# Reworking a nanobody loop by loop: a mutation workshop

The target is a DNA-binding protein from the Bacteria candidate phyla; the sequence shown may be one domain of it.

Target sequence: MKPPRHAVRSLAPRILVAAALMVLSGCQGATPIKTLLDNPGQFDGKTVRIAGNVTSSVGVFGTGAYQVDDGTGTLIVVSKEGGAPREGAQVAVKGVFRAAFTFKTETAAVLLESERTTR

The binder is a nanobody, a single antibody domain that reaches its target mainly through three loops, CDR1, CDR2 and CDR3.

Starting design: EVQLQASGGGLVQAGGSLRLSCAASGSTSNILSRAWYRQSPGKERELVAKSEGRVLSYADSVKGRFTISNDAAKNTVDLQMNSLKPEDTAVYYCNAKVFGFEGGIVVLTSVWGQGTQVTVSS

Folding the sequences together gives this model.
């Protein structure tokens, strides 16, 4: 006499694990740069916050341009009147994301700065 | 003005290793990225590996075999190429993307080094 067999249905719920540990100190509410670059249509024209290190920097007549590296990606930031922070500075930046901004003949994603905090 | 000089190419057997080096001279504070590209005969130049700040990226065909790294002391970006295959045969070029300045306006430009031949024999 064979023992009865039971059908076991696994109802393993799919649990989405939020990777919320990518927030840098003093940068609550920052969007990872990779998220912006992977979703350009979603963020184009939106105000966002980023935070990271300045890895390249240039200033021209009160206008500055600089690169922020947050470990997930890099993004060019343009500042109209605040100049550019020094290379190596840690910054939090609020501004309008543009997925395709033209620098004369080249196009790149950019953040048009409205606010910056330098540490 | 940024200038790039690539070195380290040569002939190697399949399964071997080779290290390319790209030295930058001039002002480097305006460098946004450094990269290695390659071009095989009859094909378009393709990106192999790129360094943007701390962010590294690779073509799918080289992931796990090639490593890009920066050497701040030598001001170089290096490409370590392991487990080489005949299809890696190409001229390799280093590239930097930089902030430039024209008439009070920030612009982006690319700077290219001379190519260095890598040949992988079967």
């Amino acid at each position: 006499m064979k023992p009865p067999r039971h059908a076991v249905r696994s109802l393993a719920p799919r649990i989405l694990v939020a990777a919320a540990l990518m927030v840098l100190s003093g940068c609550q509410g920052a969007t990872p740069i990779k998220t912006l670059l992977d979703n350009p249509g979603q963020f184009d024209g939106k105000t966002v916050r980023i935070a990271g290190n300045v890895t390249s920097s240039v200033g021209v007549f009160g206008t500055g341009a600089y690169q922020v590296d947050d470990g997930t990606g890099t993004l060019i930031v343009v500042s109209k009147e605040g100049g550019a922070p020094r290379e190596g500075a840690q910054v939090a930046v609020k501004g309008v994301f543009r997925a395709a901004f033209t620098f004369k003949t080249e196009t790149a994603a950019v953040l048009l700065e409205s606010e910056r905090t330098t540490r | 003005e940024v200038q790039l000089q690539a070195s380290g190419g040569g002939l190697v057997q399949a399964g071997g290793s080779l290290r390319l080096s790209c030295a930058a001279s001039g002002s480097t504070s305006n460098i946004l990225s450094r990269a290695w590209y390659r071009q095989s005969p009859g094909k378009e130049r393709e990106l192999v590996a790129k360094s943007e700040g701390r962010v590294l990226s690779y073509a799918d065909s080289v992931k796990g075999r090639f490593t890009i790294s920066n050497d701040a002391a030598k001001n170089t970006v290096d490409l370590q190429m392991n487990s080489l295959k005949p299809e890696d045969t190409a001229v390799y070029y280093c590239n930097a993307k930089v902030f430039g300045f024209e008439g009070g306006i920030v612009v982006l430009t690319s700077v290219w080094g001379q190519g260095t031949q890598v040949t992988v024999s079967s």

Residues are numbered sequentially along each chain. Every structure and every effect on binding here is computed, not measured, so read each one as a prediction.

In the starting pose, CDR1 runs along the target's S56, S57 and Q67, held largely by hydrogen bonds from the binder's backbone. In CDR2, R54 forms a salt bridge with the target's D69, and V55 rests on G73. CDR3 supplies most of the greasy contact: F99 lies across S56, V58, A65, Y66 and I76, F101 meets V60, V106 meets A65 and F103, and L108 covers I76, F103 and E106. At its edge, E102 pairs with K104.

In each problem, the mutant is compared with the parent sequence, meaning the best design so far.

## V55I + S57E

Problem: Both mutations are in CDR2. V55 packs against the target's G73, while S57 has no steady target contact. What do a larger greasy side chain at 55 and a negative charge at 57 do?

Solution: The mutant is predicted to bind better and becomes the parent sequence. I55 now reaches T72 as well as G73, probably because isoleucine is slightly larger than valine. E57 still touches nothing steadily. Elsewhere, E52 gains a hydrogen bond to Q67, and F99 also meets S57. The two mutations were not separated.

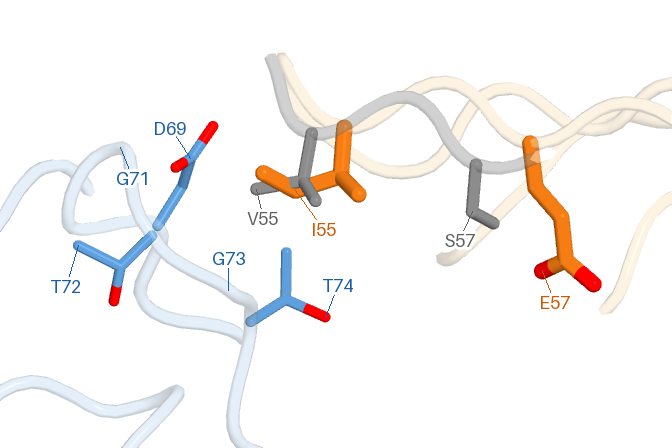
Close-up of V55I and S57E, with the old side chains gray, the new ones orange and target residues D69, G71, T72, G73 and T74 blue. In every panel, a dashed line is a polar contact in that particular model; only those that persist from model to model count as bonds in the text.

## S29R + R54Y

Problem: In CDR1, S29 makes backbone hydrogen bonds to the target's S56 and S57. In CDR2, R54 holds D69 through a backbone hydrogen bond and a salt bridge. How does the interface take a bulky charge at 29 and an aromatic ring at 54?

Solution: This mutant is expected to be a weaker binder, so the parent sequence stays. R29 keeps both backbone bonds. Y54 keeps its own and spreads over N53, T55 and D69, but tyrosine has no positive charge to pair with D69. That loss may contribute, as may F99 losing S56 and S57.

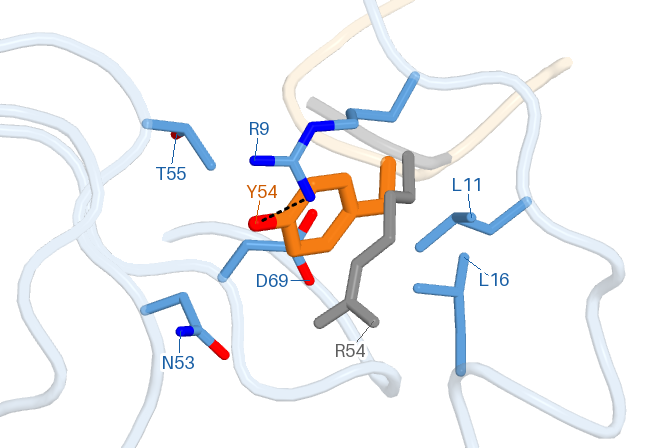
Close-up of R54Y with target residues R9, L11, L16, N53, T55 and D69, the old binder laid onto the new pose.

## R54G + V107T

Problem: R54 is still paired with the target's D69, and V107 in CDR3 packs against K104. What happens when glycine removes one side chain entirely and threonine makes the other more polar?

Solution: Predicted binding is about the same, and the parent sequence is kept. G54 has no steady contact, and T107 only grazes F103. The whole pose shifts: several CDR1 backbone bonds disappear, while G53 gains one to T74 and K97 bonds to the backbone of the target's T107. These gains may offset the losses, though the contacts cannot prove it.

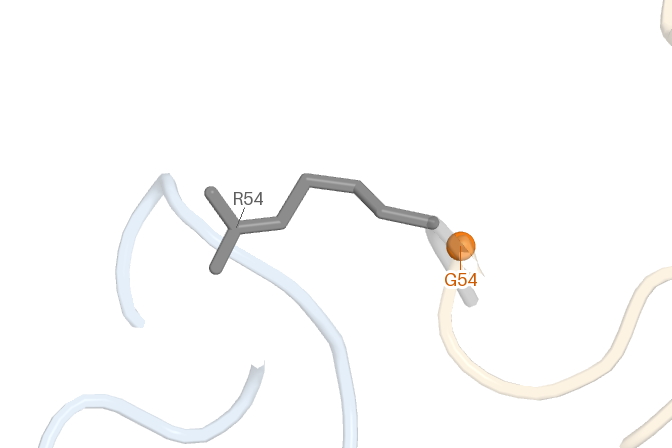
Close-up of R54G, the old binder laid onto the new pose, with no target residue close enough to be drawn.

## V106S + L108F

Problem: Both residues belong to the greasy part of CDR3. V106 packs on the target's A65 and F103; L108 packs on I76, F103 and E106. Can this surface take a small polar residue at 106 and a larger aromatic one at 108?

Solution: The mutant is predicted to bind far worse and is dropped. The model no longer places the binder reliably, so the new contacts cannot be read. A polar serine may suit the greasy neighbors of V106 poorly, but the pair leaves each mutation's share unknown.

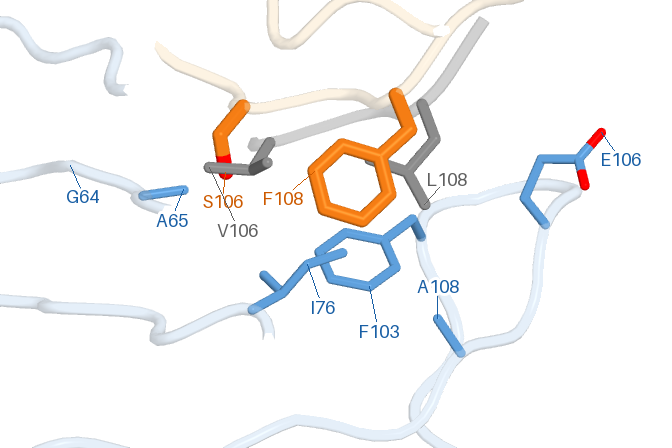
Close-up of L108F and V106S with target residues G64, A65, I76, F103, E106 and A108, the variant laid onto the earlier design's pose.

## F99Y + L108N

Problem: F99 covers the target's S56, S57, V58, A65, Y66 and I76, and L108 covers I76, F103 and E106. What follows when the first gains a hydroxyl group and the second becomes polar?

Solution: A far weaker binder is expected, and the parent sequence stands. Again the pose is too uncertain for its contacts to be trusted. Both changes add polarity to a largely greasy patch, which is a plausible cause, but neither was tested alone.

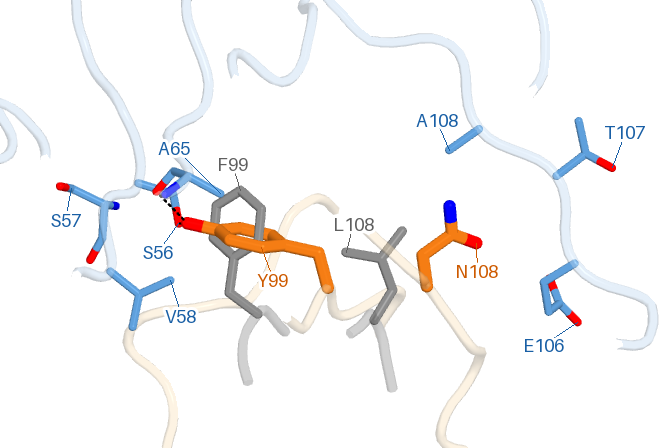
Close-up of F99Y and L108N with target residues S56, S57, V58, A65, E106, T107 and A108.

## F99L + E102S

Problem: F99 is the broad aromatic contact just described, and E102 forms a salt bridge with the target's K104. What if the ring becomes a smaller greasy chain and the charge is removed?

Solution: The mutant is predicted to bind worse and is not carried forward. L99 still packs on V58, A65, Y66 and I76 but gives up S56 and S57. S102 has no steady contact, and S29 loses its backbone bond to S56. Losing the charge pair with K104 is one likely cost, though the smaller residue at 99 may matter too.

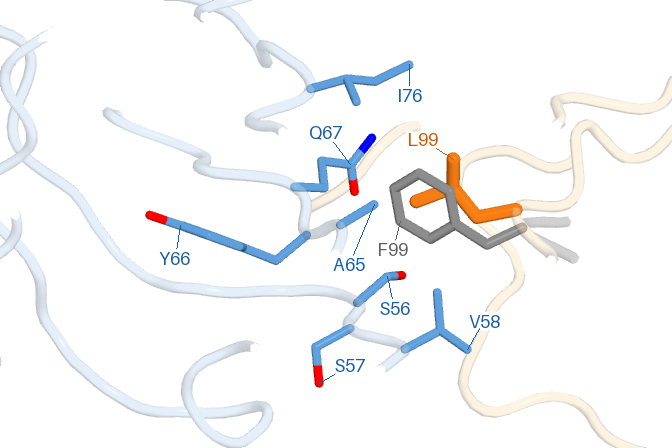
Close-up of F99L with target residues S56, S57, V58, A65, Y66, Q67 and I76.

## F99L + V107T

Problem: The same F99L mutation now comes with V107T, while E102 stays. V107 packs on the target's K104. Does the different partner change the result?

Solution: This version, too, is expected to be a weaker binder, and the parent sequence is unchanged. L99 keeps V58, A65 and Y66 but loses I76, while T107 still packs on K104. The pose shifts, and L108 also lets go of I76. Reduced greasy contact around I76 is a reasonable explanation.

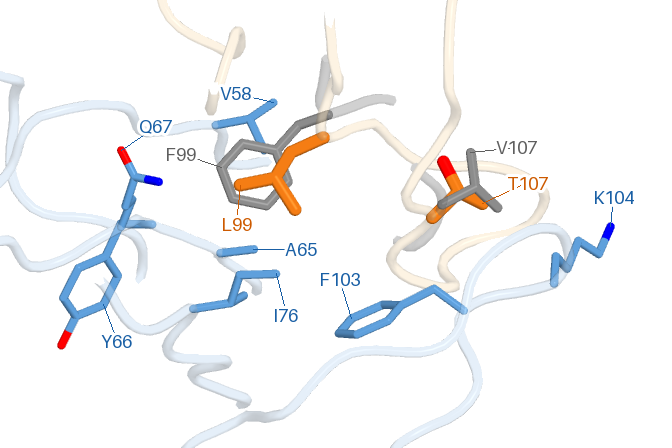
Close-up of F99L and V107T with target residues V58, A65, Y66, Q67, I76, F103 and K104.

## L32T + R54S

Problem: In CDR1, L32 makes a backbone hydrogen bond to the target's Q67 and packs on Q67 and I76. In CDR2, R54 has its salt bridge and backbone bond to D69. What do two small, polar side chains do here?

Solution: The mutant is predicted to bind better and becomes the parent sequence. T32 keeps the backbone bond and its packing on Q67, but leaves I76. S54 gives up the salt bridge, keeps the backbone bond and adds a side-chain hydrogen bond to D69. E102 and V106 gain contacts with K104 and G64, and S110 bonds to E106. Small polar groups may simply suit Q67 and D69 well; the pair does not show which matters more.

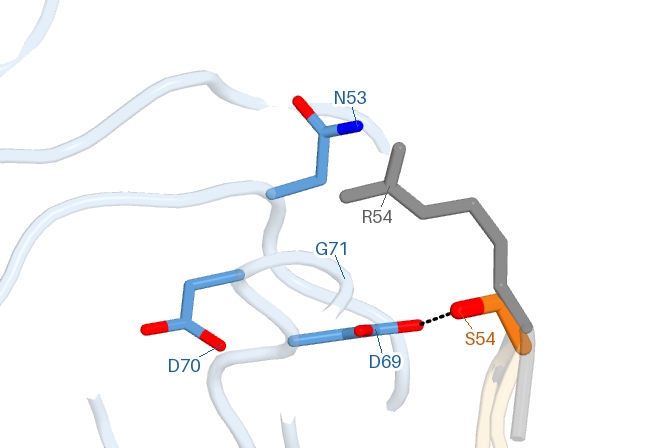
Close-up of R54S with target residues N53, D69, D70 and G71.

## L56I + F99L

Problem: L56 in CDR2 has no steady target contact. F99 again spans the target's S56, S57, V58, A65, Y66 and I76. How does F99L fare beside T32 and S54, with L56I as its partner?

Solution: This mutant is expected to be a stronger binder, and it is the new parent sequence. L99 touches only A65, Y66 and I76, and I56 still touches nothing steadily. Meanwhile N30 gains a backbone bond to S56, F101 reaches G64, and V106 trades G64 for V78. These neighboring gains may repay the contact lost at 99. F99L looked unfavorable in its earlier pairings, so its effect seems to depend on its surroundings.

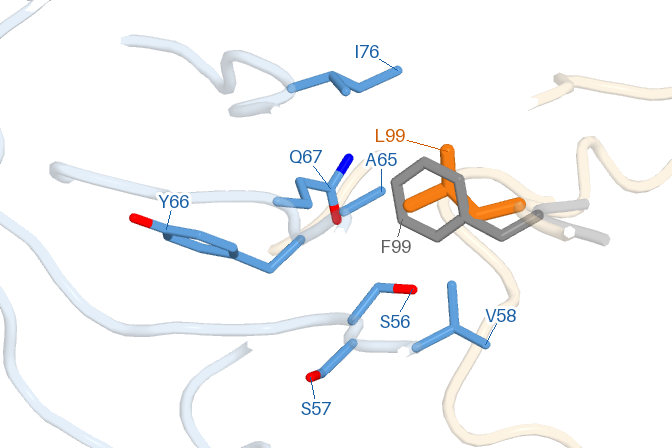
Close-up of F99L with target residues S56, S57, V58, A65, Y66, Q67 and I76.

## L108T + T109H

Problem: L108 packs on the target's I76, F103 and E106, while its neighbor T109 only just reaches E106. What do threonine at 108 and histidine at 109 offer instead?

Solution: The mutant is predicted to bind worse, so the parent sequence remains. T108 forms a hydrogen bond to E106 and still packs on F103, but loses I76. H109 adds no firm contact, and S110 loses its bond to E106. The new polar bond apparently does not make up for the lost greasy contact.

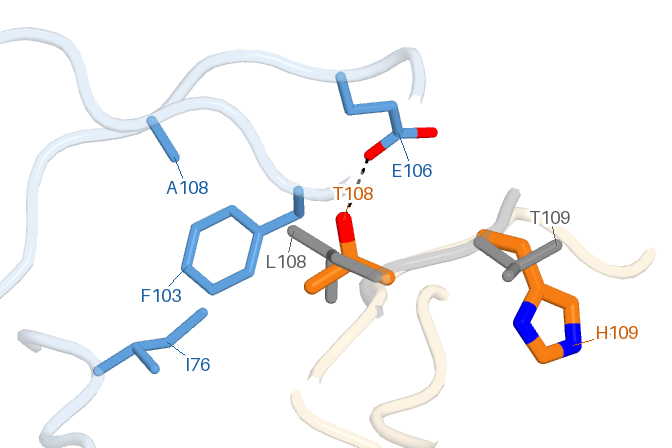
Close-up of L108T and T109H with target residues I76, F103, E106 and A108.

## T32L + S54R

Problem: T32 packs on the target's Q67 and bonds to it through its backbone; S54 makes two kinds of hydrogen bond to D69. These mutations restore the starting residues at both positions. Does the parent sequence accept them?

Solution: A far weaker binder is expected, and the mutant is dropped. L32 regains I76, R54 regains its salt bridge with D69, and E52 bonds to Q67 and T74. Only N30's backbone bond to S56 is lost. The contacts do not explain so large a drop.

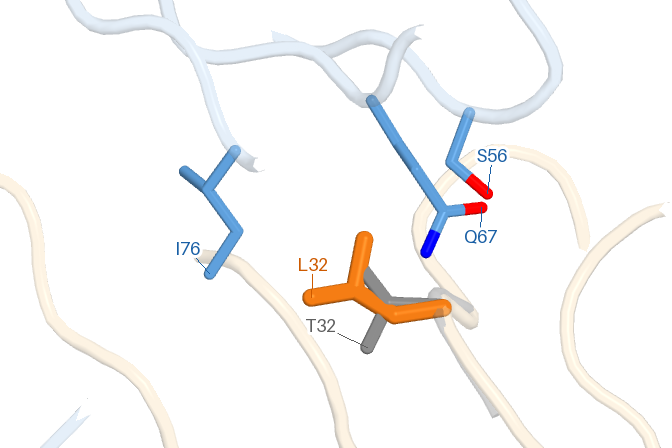
Close-up of T32L with target residues S56, Q67 and I76.

## K97R + G100N

Problem: In CDR3, K97 forms a salt bridge with the target's E106, and G100 lies at the margin of V58. What happens when one positive charge replaces another and glycine gains a polar side chain?

Solution: The mutant is predicted to bind about equally well, and the parent sequence stays in place. R97 keeps the salt bridge, as its matching charge would suggest, and N100 remains at the margin of V58.

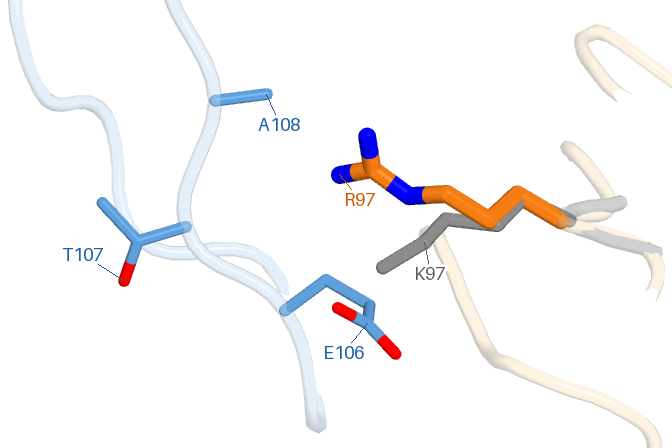
Close-up of K97R with target residues E106, T107 and A108.

## T32H + S110E

Problem: T32 sits against the target's Q67, and S110 hydrogen-bonds to E106. How do a larger ring at 32 and a negative charge at 110 behave?

Solution: Predicted binding is far worse, and the mutant is set aside. H32 actually gains contact, with a side-chain hydrogen bond to Q67 and packing on I76. E110, however, sits close to E106, and two negative charges repel. That is the likelier fault, though T32H was not tested alone.

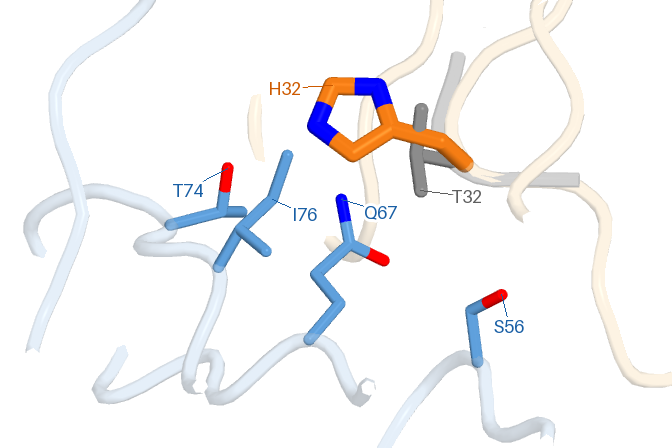
Close-up of T32H with target residues S56, Q67, T74 and I76.

## T32S + S54Q

Problem: T32 packs on the target's Q67, and S54 bonds to D69 through both backbone and side chain. Do two other polar residues serve as well?

Solution: They do not: a far weaker binder is expected, and the parent sequence holds. S32 keeps its backbone bond but no longer packs on Q67, perhaps because it lacks threonine's methyl group. Q54 packs on D69 and keeps the backbone bond, but loses the side-chain one. New contacts from E52 to T74 and K97 to E106 do not prevent the drop.

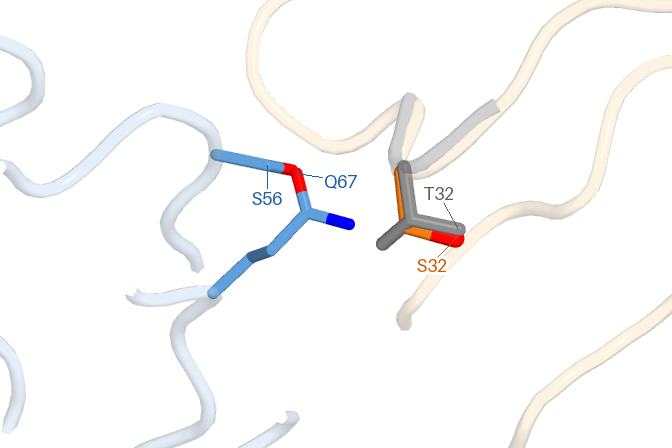
Close-up of T32S with target residues S56 and Q67.

## I31Q + T32L

Problem: I31 makes a backbone hydrogen bond to the target's S56, beside T32 on Q67. What do a polar chain at 31 and a greasy one at 32 change?

Solution: The mutant is predicted to bind worse and is not adopted. Q31 keeps the backbone bond, and L32 adds I76. But N30 loses its bond to S56, and L99 loses Y66 and I76. Leucine at 32 may crowd the greasy patch that L99 uses, though this remains a guess.

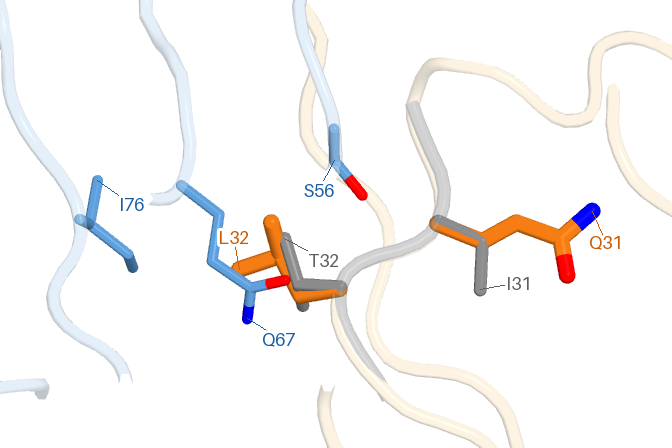
Close-up of T32L and I31Q with target residues S56, Q67 and I76.

## The design that remains

The overall best is the L56I + F99L mutant, which also carries V55I, S57E, L32T and R54S. It is expected to be a far stronger binder than the starting design.

Final design: EVQLQASGGGLVQAGGSLRLSCAASGSTSNITSRAWYRQSPGKERELVAKSEGSIIEYADSVKGRFTISNDAAKNTVDLQMNSLKPEDTAVYYCNAKVLGFEGGIVVLTSVWGQGTQVTVSS

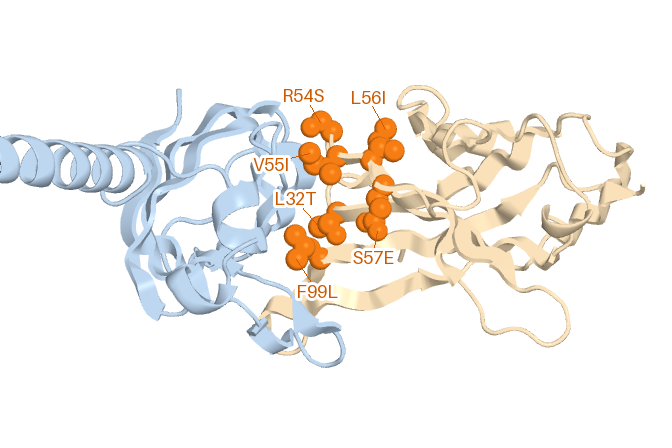
The whole final complex, target pale blue and binder pale orange, with the side chains that differ from the start shown as orange spheres.

## What this target wants from a binder

The predictions favor a greasy CDR3 core over the target's A65, I76, V78 and F103. V106 and L108 supply much of it. Phenylalanine, asparagine and threonine at 108 all came with weaker predicted binding, so leucine is the safest choice. Position 99 needs a greasy side chain, but whether phenylalanine or leucine suits it better seems to depend on the rest of the loops.

Around that core, charges should match. A positive residue at 97 suits E106, and E102 suits K104. A negative residue at 110, next to E106, is best avoided.

In CDR1, the backbone bonds to S56 and Q67 recur in most readable poses, and threonine at 32 is favored over the leucine, histidine and serine tried in the later mutants. In CDR2, serine at 54 suits D69 and isoleucine at 55 suits T72 and G73. These preferences come from paired mutations, so testing each one singly is the natural next step. A further caution is that more contacts did not always mean better predicted binding.